Designing a minibinder for an S-adenosyl-L-methionine methyltransferase

The target is an S-adenosyl-L-methionine methyltransferase from Pseudomonadota.

Target sequence: MSRLDSAIRRLEAQRACLDVACTAVAAVPGVILEAGLGNGRTYDHLRSRLPGREIFVFDRQVDAHPDCIPDAAHLFLGDLFDRLPDAIARLGRTAALIHSDIGTGEPGRNACVAAALAPLYARLLVPGGVLASDQAMPAATWTALPLPAGVPTGRYFLYRAGD

Starting binder: HSDEMIREFMDNMIEVGEHLLDSASLESVFEFAMEFFEDEEEREAFREVREEILEEGDDDDDDTEEFIEALRRLREAVREILRAKEERRRHHQ

All structures and effects on binding here are a computational model's estimates, not measurements.

In round 1, do the binder mutations Asn12 to Asp, Glu15 to His and Glu35 to Val tighten or loosen the modelled complex?

Prediction: They loosen it greatly, so the starting design remains the parent, the best design so far and the base for new mutations. In the parent, Asn12 hydrogen-bonds to the backbone of target Ala115, Glu15 grazes target Ala140, and Glu35 forms a salt bridge with target Arg109. The variant cannot be placed reliably, so its contacts cannot show which mutation is responsible.

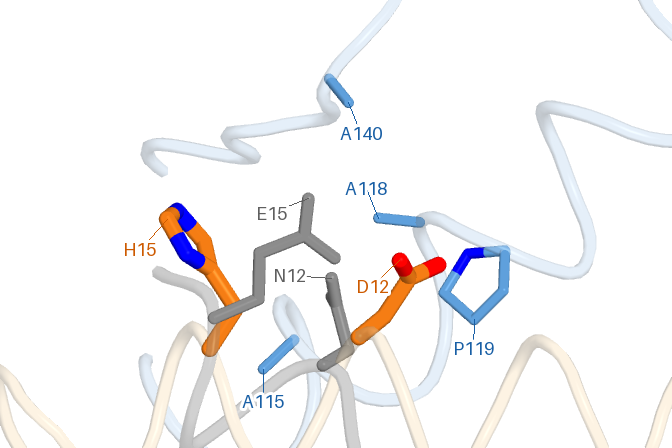
Asn12 to Asp and Glu15 to His, with old side chains gray, new ones orange, and target Ala115, Ala118, Pro119 and Ala140 blue. The close-ups each come from a single predicted structure, whose polar contacts are dashed; some don't hold up in repeat predictions, and the text doesn't count them.

In round 2, how does the Ser28 to Asp variant compare with the parent in predicted affinity?

Prediction: It outperforms the parent and replaces it. Both side chains, on the binder's second helix, rest against target Gly108. The added negative charge may suit nearby target Arg109, although no salt bridge appears.

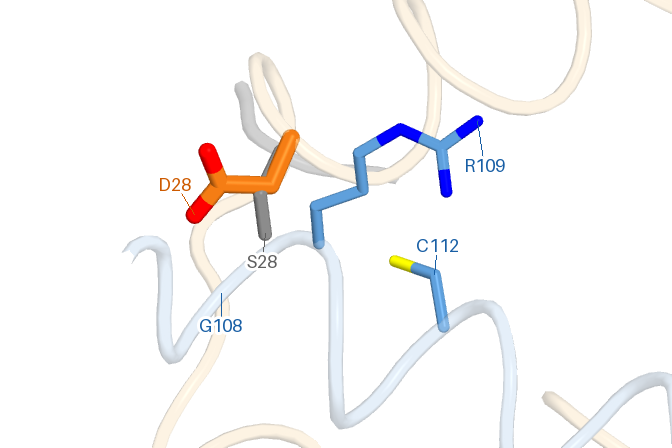
Ser28 to Asp, with target Gly108, Arg109 and Cys112.

In round 3, does His19 to Glu make the binder less effective in the model?

Prediction: No, it is about equally effective, and the parent stays. Either residue lies against target Pro138, suggesting that this first-helix position does not need a ring.

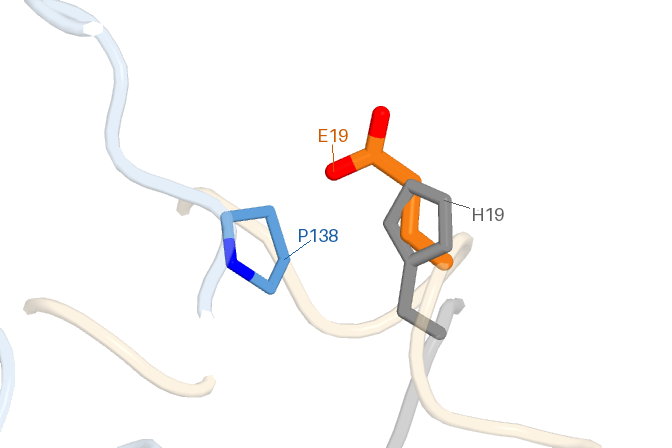
His19 to Glu, with target Pro138.

In round 4, is Phe32 to Ile predicted to improve on the parent?

Prediction: No, it is a step backward. From the second helix, Phe32 covers target Phe81, Cys112, Val113 and Ala116, whereas Ile meets only target Arg109. The shorter, branched side chain probably cannot fill this hydrophobic patch.

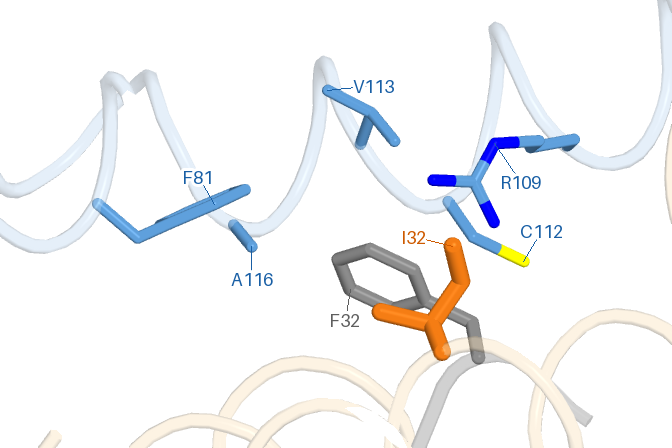
Phe32 to Ile, with target Phe81, Arg109, Cys112, Val113 and Ala116.

In round 5, are Phe9 to Met, Leu20 to Phe and Phe32 to Leu likely to strengthen binding?

Prediction: No, they probably weaken it. Met9 keeps the contact with target Ala116 and Phe20 adds target Ala115, but Leu32 loses target Phe81 and Ala116. Losing the ring at 32 is a plausible cause, though it is not isolated here.

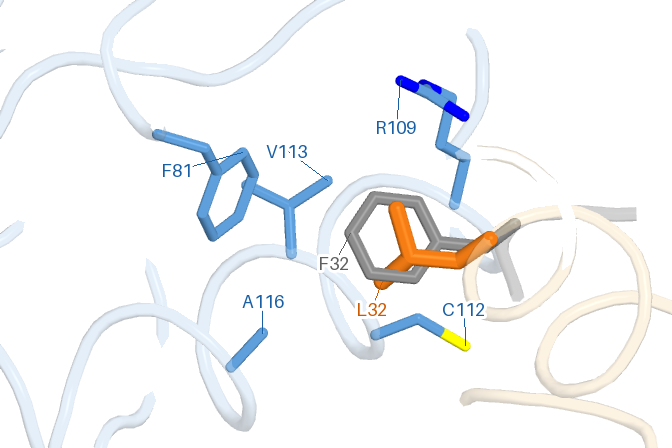
Phe32 to Leu, with target Phe81, Cys112, Val113 and Ala116.

In round 6, does Asn12 to Asp alone tighten or loosen the modelled complex?

Prediction: It loosens it greatly. The hydrogen bond to the backbone of target Ala115 disappears, the binder shifts, and its Glu8 loses a salt bridge with target Arg123. Asn can donate a hydrogen bond and charged Asp cannot, and the charge probably sits poorly beside nonpolar target Ala115 and Pro119.

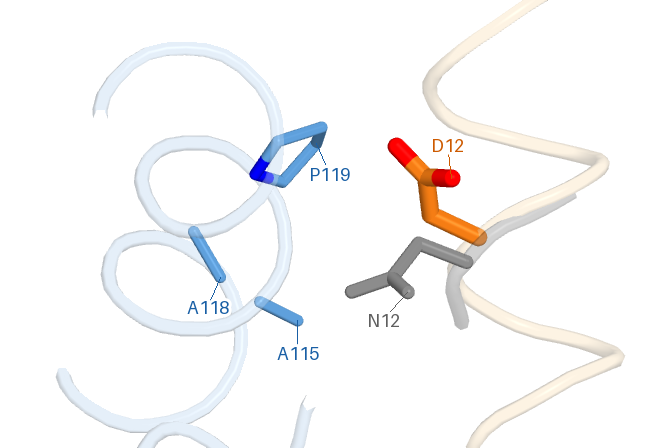
Asn12 to Asp, with target Ala115, Ala118 and Pro119.

In round 7, how does a variant with Met5 to Phe, Phe32 to Met and Phe36 to Tyr compare in predicted affinity?

Prediction: It falls short of the parent. Position 5 loses target Pro85, position 32 loses target Ala116, and Tyr36 only brushes target Phe81, against which Phe36 sits snugly. The polar links from binder Glu8 and Asn12 also go. No single mutation can be blamed.

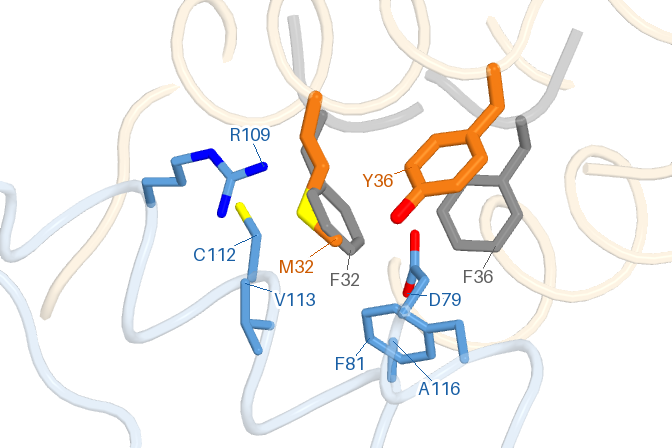
Phe32 to Met and Phe36 to Tyr, with target Asp79, Phe81, Cys112, Val113 and Ala116.

In round 8, does Val29 to Ala make the binder less effective in the model?

Prediction: Yes, far less effective. Both residues only skim target Cys112, so the contacts do not explain so large a loss. Valine's extra bulk may help support the second helix.

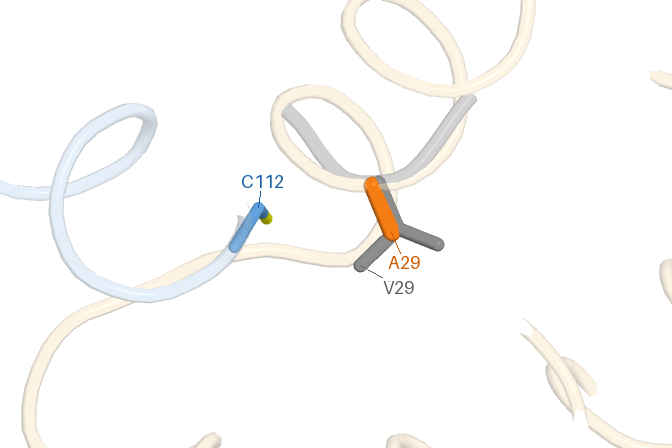
Val29 to Ala, with target Cys112.

In round 9, are Ser23 to Lys and Ala24 to Asn predicted to improve on the parent?

Prediction: No, they are a large step backward. Where the first helix turns into a loop, Ser23 lightly touches target Pro107, Gly108 and Ala111, and Ala24 sits against that glycine. Neither replacement holds a lasting contact. One or both may be too long for this close approach.

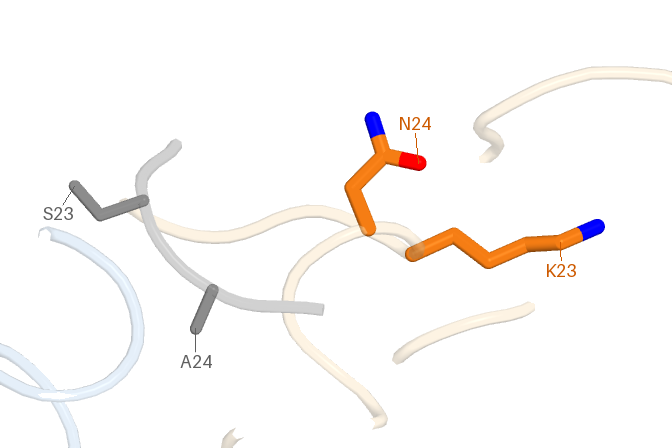
Ser23 to Lys and Ala24 to Asn, with the old binder laid onto the new pose and no target residue near enough to draw.

In round 10, is Glu35 to Asn likely to strengthen binding?

Prediction: No, it probably weakens it. The salt bridge from the second helix to target Arg109 gives way to a glancing contact. Shorter and uncharged, Asn seems a poor partner for the arginine.

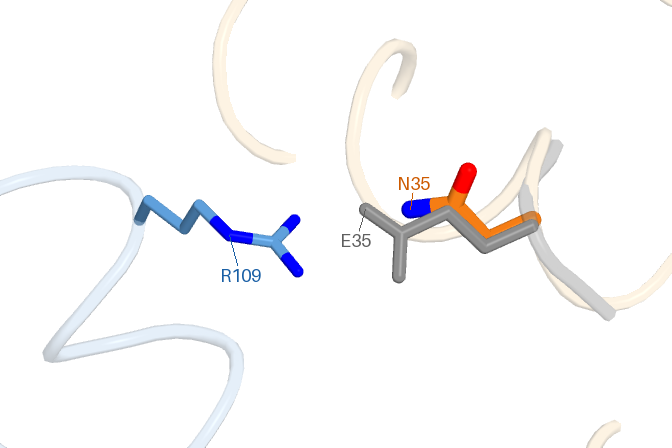
Glu35 to Asn, with target Arg109.

In round 11, does Met5 to Lys tighten or loosen the modelled complex?

Prediction: It loosens it greatly. Lys gains a salt bridge with target Asp82 but gives up methionine's contacts with target Phe81 and Pro85. Further along the first helix, binder Glu8 and Asn12 lose their polar links. The new charge pair apparently cannot repay these losses.

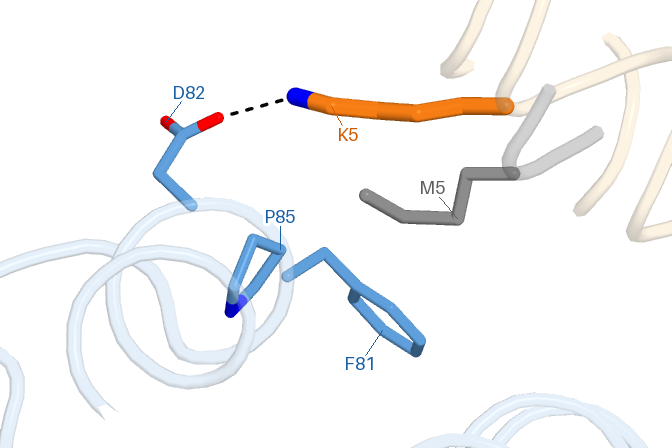
Met5 to Lys, with target Phe81, Asp82 and Pro85.

In round 12, how does a variant with Met5 to Val, Val16 to Glu and His19 to Glu compare in predicted affinity?

Prediction: It outperforms the parent, and all three mutations are carried forward. Val5 keeps target Phe81 and trades target Pro85 for Leu120, preserving a hydrophobic contact. Glu16, like Val, lies against target Pro138, while Glu19 eases away from it. His19 to Glu alone was neutral, which points toward the other two without separating them.

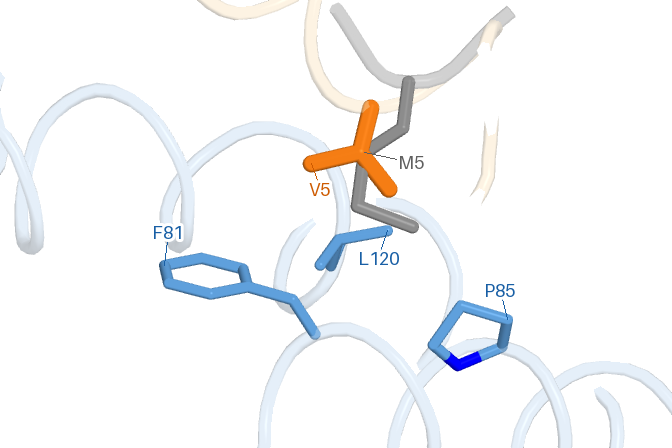
Met5 to Val, with target Phe81, Pro85 and Leu120.

In round 13, do Glu8 to Asp, Glu35 to Gln and Phe36 to Ile make the binder less effective in the model?

Prediction: Yes, far less effective. In the parent, Glu8 pairs with target Arg123, Glu35 pairs with target Arg109, and Phe36 meets target Phe81. The variant has no dependable placement. Shortening one acid, neutralizing another and removing a ring may undo several anchors at once.

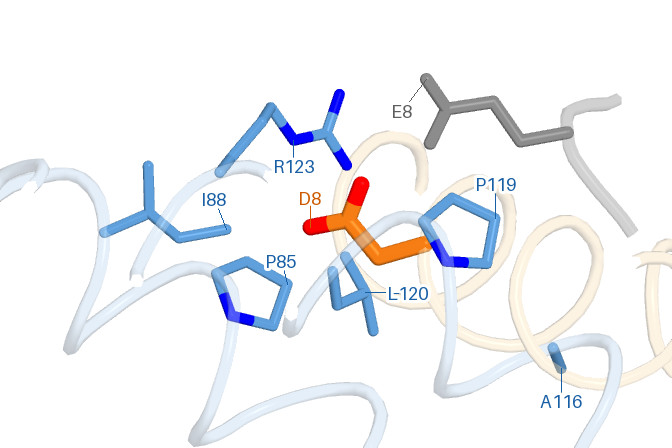
Glu8 to Asp, with the variant laid onto the earlier design's pose near target Pro119, Leu120 and Arg123.

In round 14, is Leu20 to Val predicted to improve on the parent?

Prediction: No, the two are roughly equal, and Leu stays. Leu20 only grazes target Ala115 and Val makes no consistent contact, so there is probably little to lose.

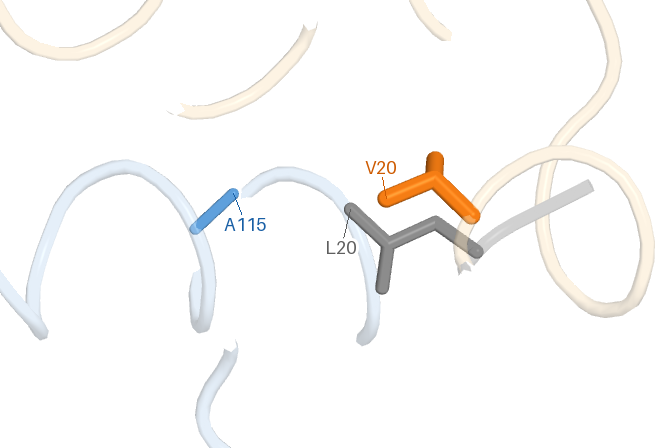
Leu20 to Val, with target Ala115.

In round 15, are Asn12 to Tyr and Ala24 to Thr likely to strengthen binding?

Prediction: Yes, likely, and this variant becomes the parent. Tyr12 exchanges the hydrogen bond to target Ala115 for one to the backbone of target Pro138, and spreads across target Ala115, Ala118, Pro119 and Pro138. Thr24 turns a light touch on target Gly108 into close contact and a hydrogen bond to its backbone. Either mutation could contribute.

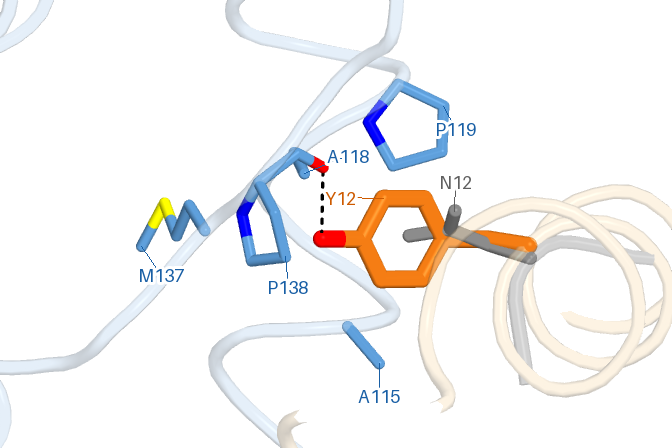
Asn12 to Tyr, with target Ala115, Ala118, Pro119, Met137 and Pro138.

In round 16, does Tyr12 to Asn tighten or loosen the modelled complex?

Prediction: It loosens it, so Tyr stays. Asn regains the hydrogen bond to target Ala115 but loses the ring's broad contacts and the bond to target Pro138. With Thr24 unchanged, this isolates a benefit from Tyr12, probably because it combines a nonpolar face with a hydrogen-bond donor.

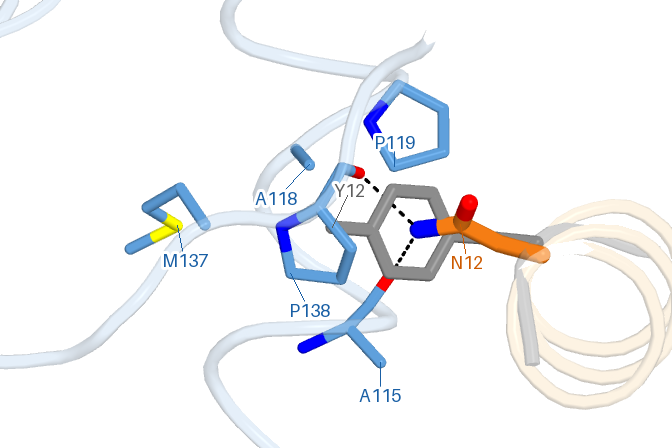
Tyr12 to Asn, with target Ala115, Ala118, Pro119, Met137 and Pro138.

The best design overall comes from round 15 and is predicted to bind far better than the start. It carries Met5 to Val, Asn12 to Tyr, Val16 to Glu, His19 to Glu, Ala24 to Thr and Ser28 to Asp.

Final binder: HSDEVIREFMDYMIEEGEELLDSTSLEDVFEFAMEFFEDEEEREAFREVREEILEEGDDDDDDTEEFIEALRRLREAVREILRAKEERRRHHQ

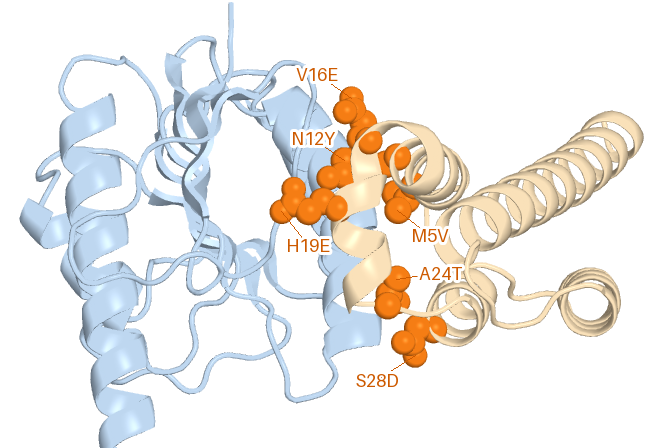
The whole final complex, with the target pale blue, the binder pale orange, and side chains that differ from the start as orange spheres.

Against this target, the predictions favor a hydrophobic center with acidic residues around it. Binder Phe32 covers target Phe81, Cys112, Val113 and Ala116, supported by nonpolar side chains at binder positions 5, 9, 29 and 36. Binder Tyr12 supplies a ring against target Pro119 and Pro138, along with a hydrogen bond to the backbone. Binder Glu8 and Glu35 pair with target Arg123 and Arg109. Near target Gly108, the binder does well with Asp28 and a compact residue such as Thr24, while its positions 19 and 20 tolerate the single substitutions tried.

The predictions disfavor Lys at binder position 5, Asp at 12, shrinking Val29, removing the ring at 32 and losing the acid at 35. They also argue against placing Lys23 and Asn24 together where the binder approaches the target closely.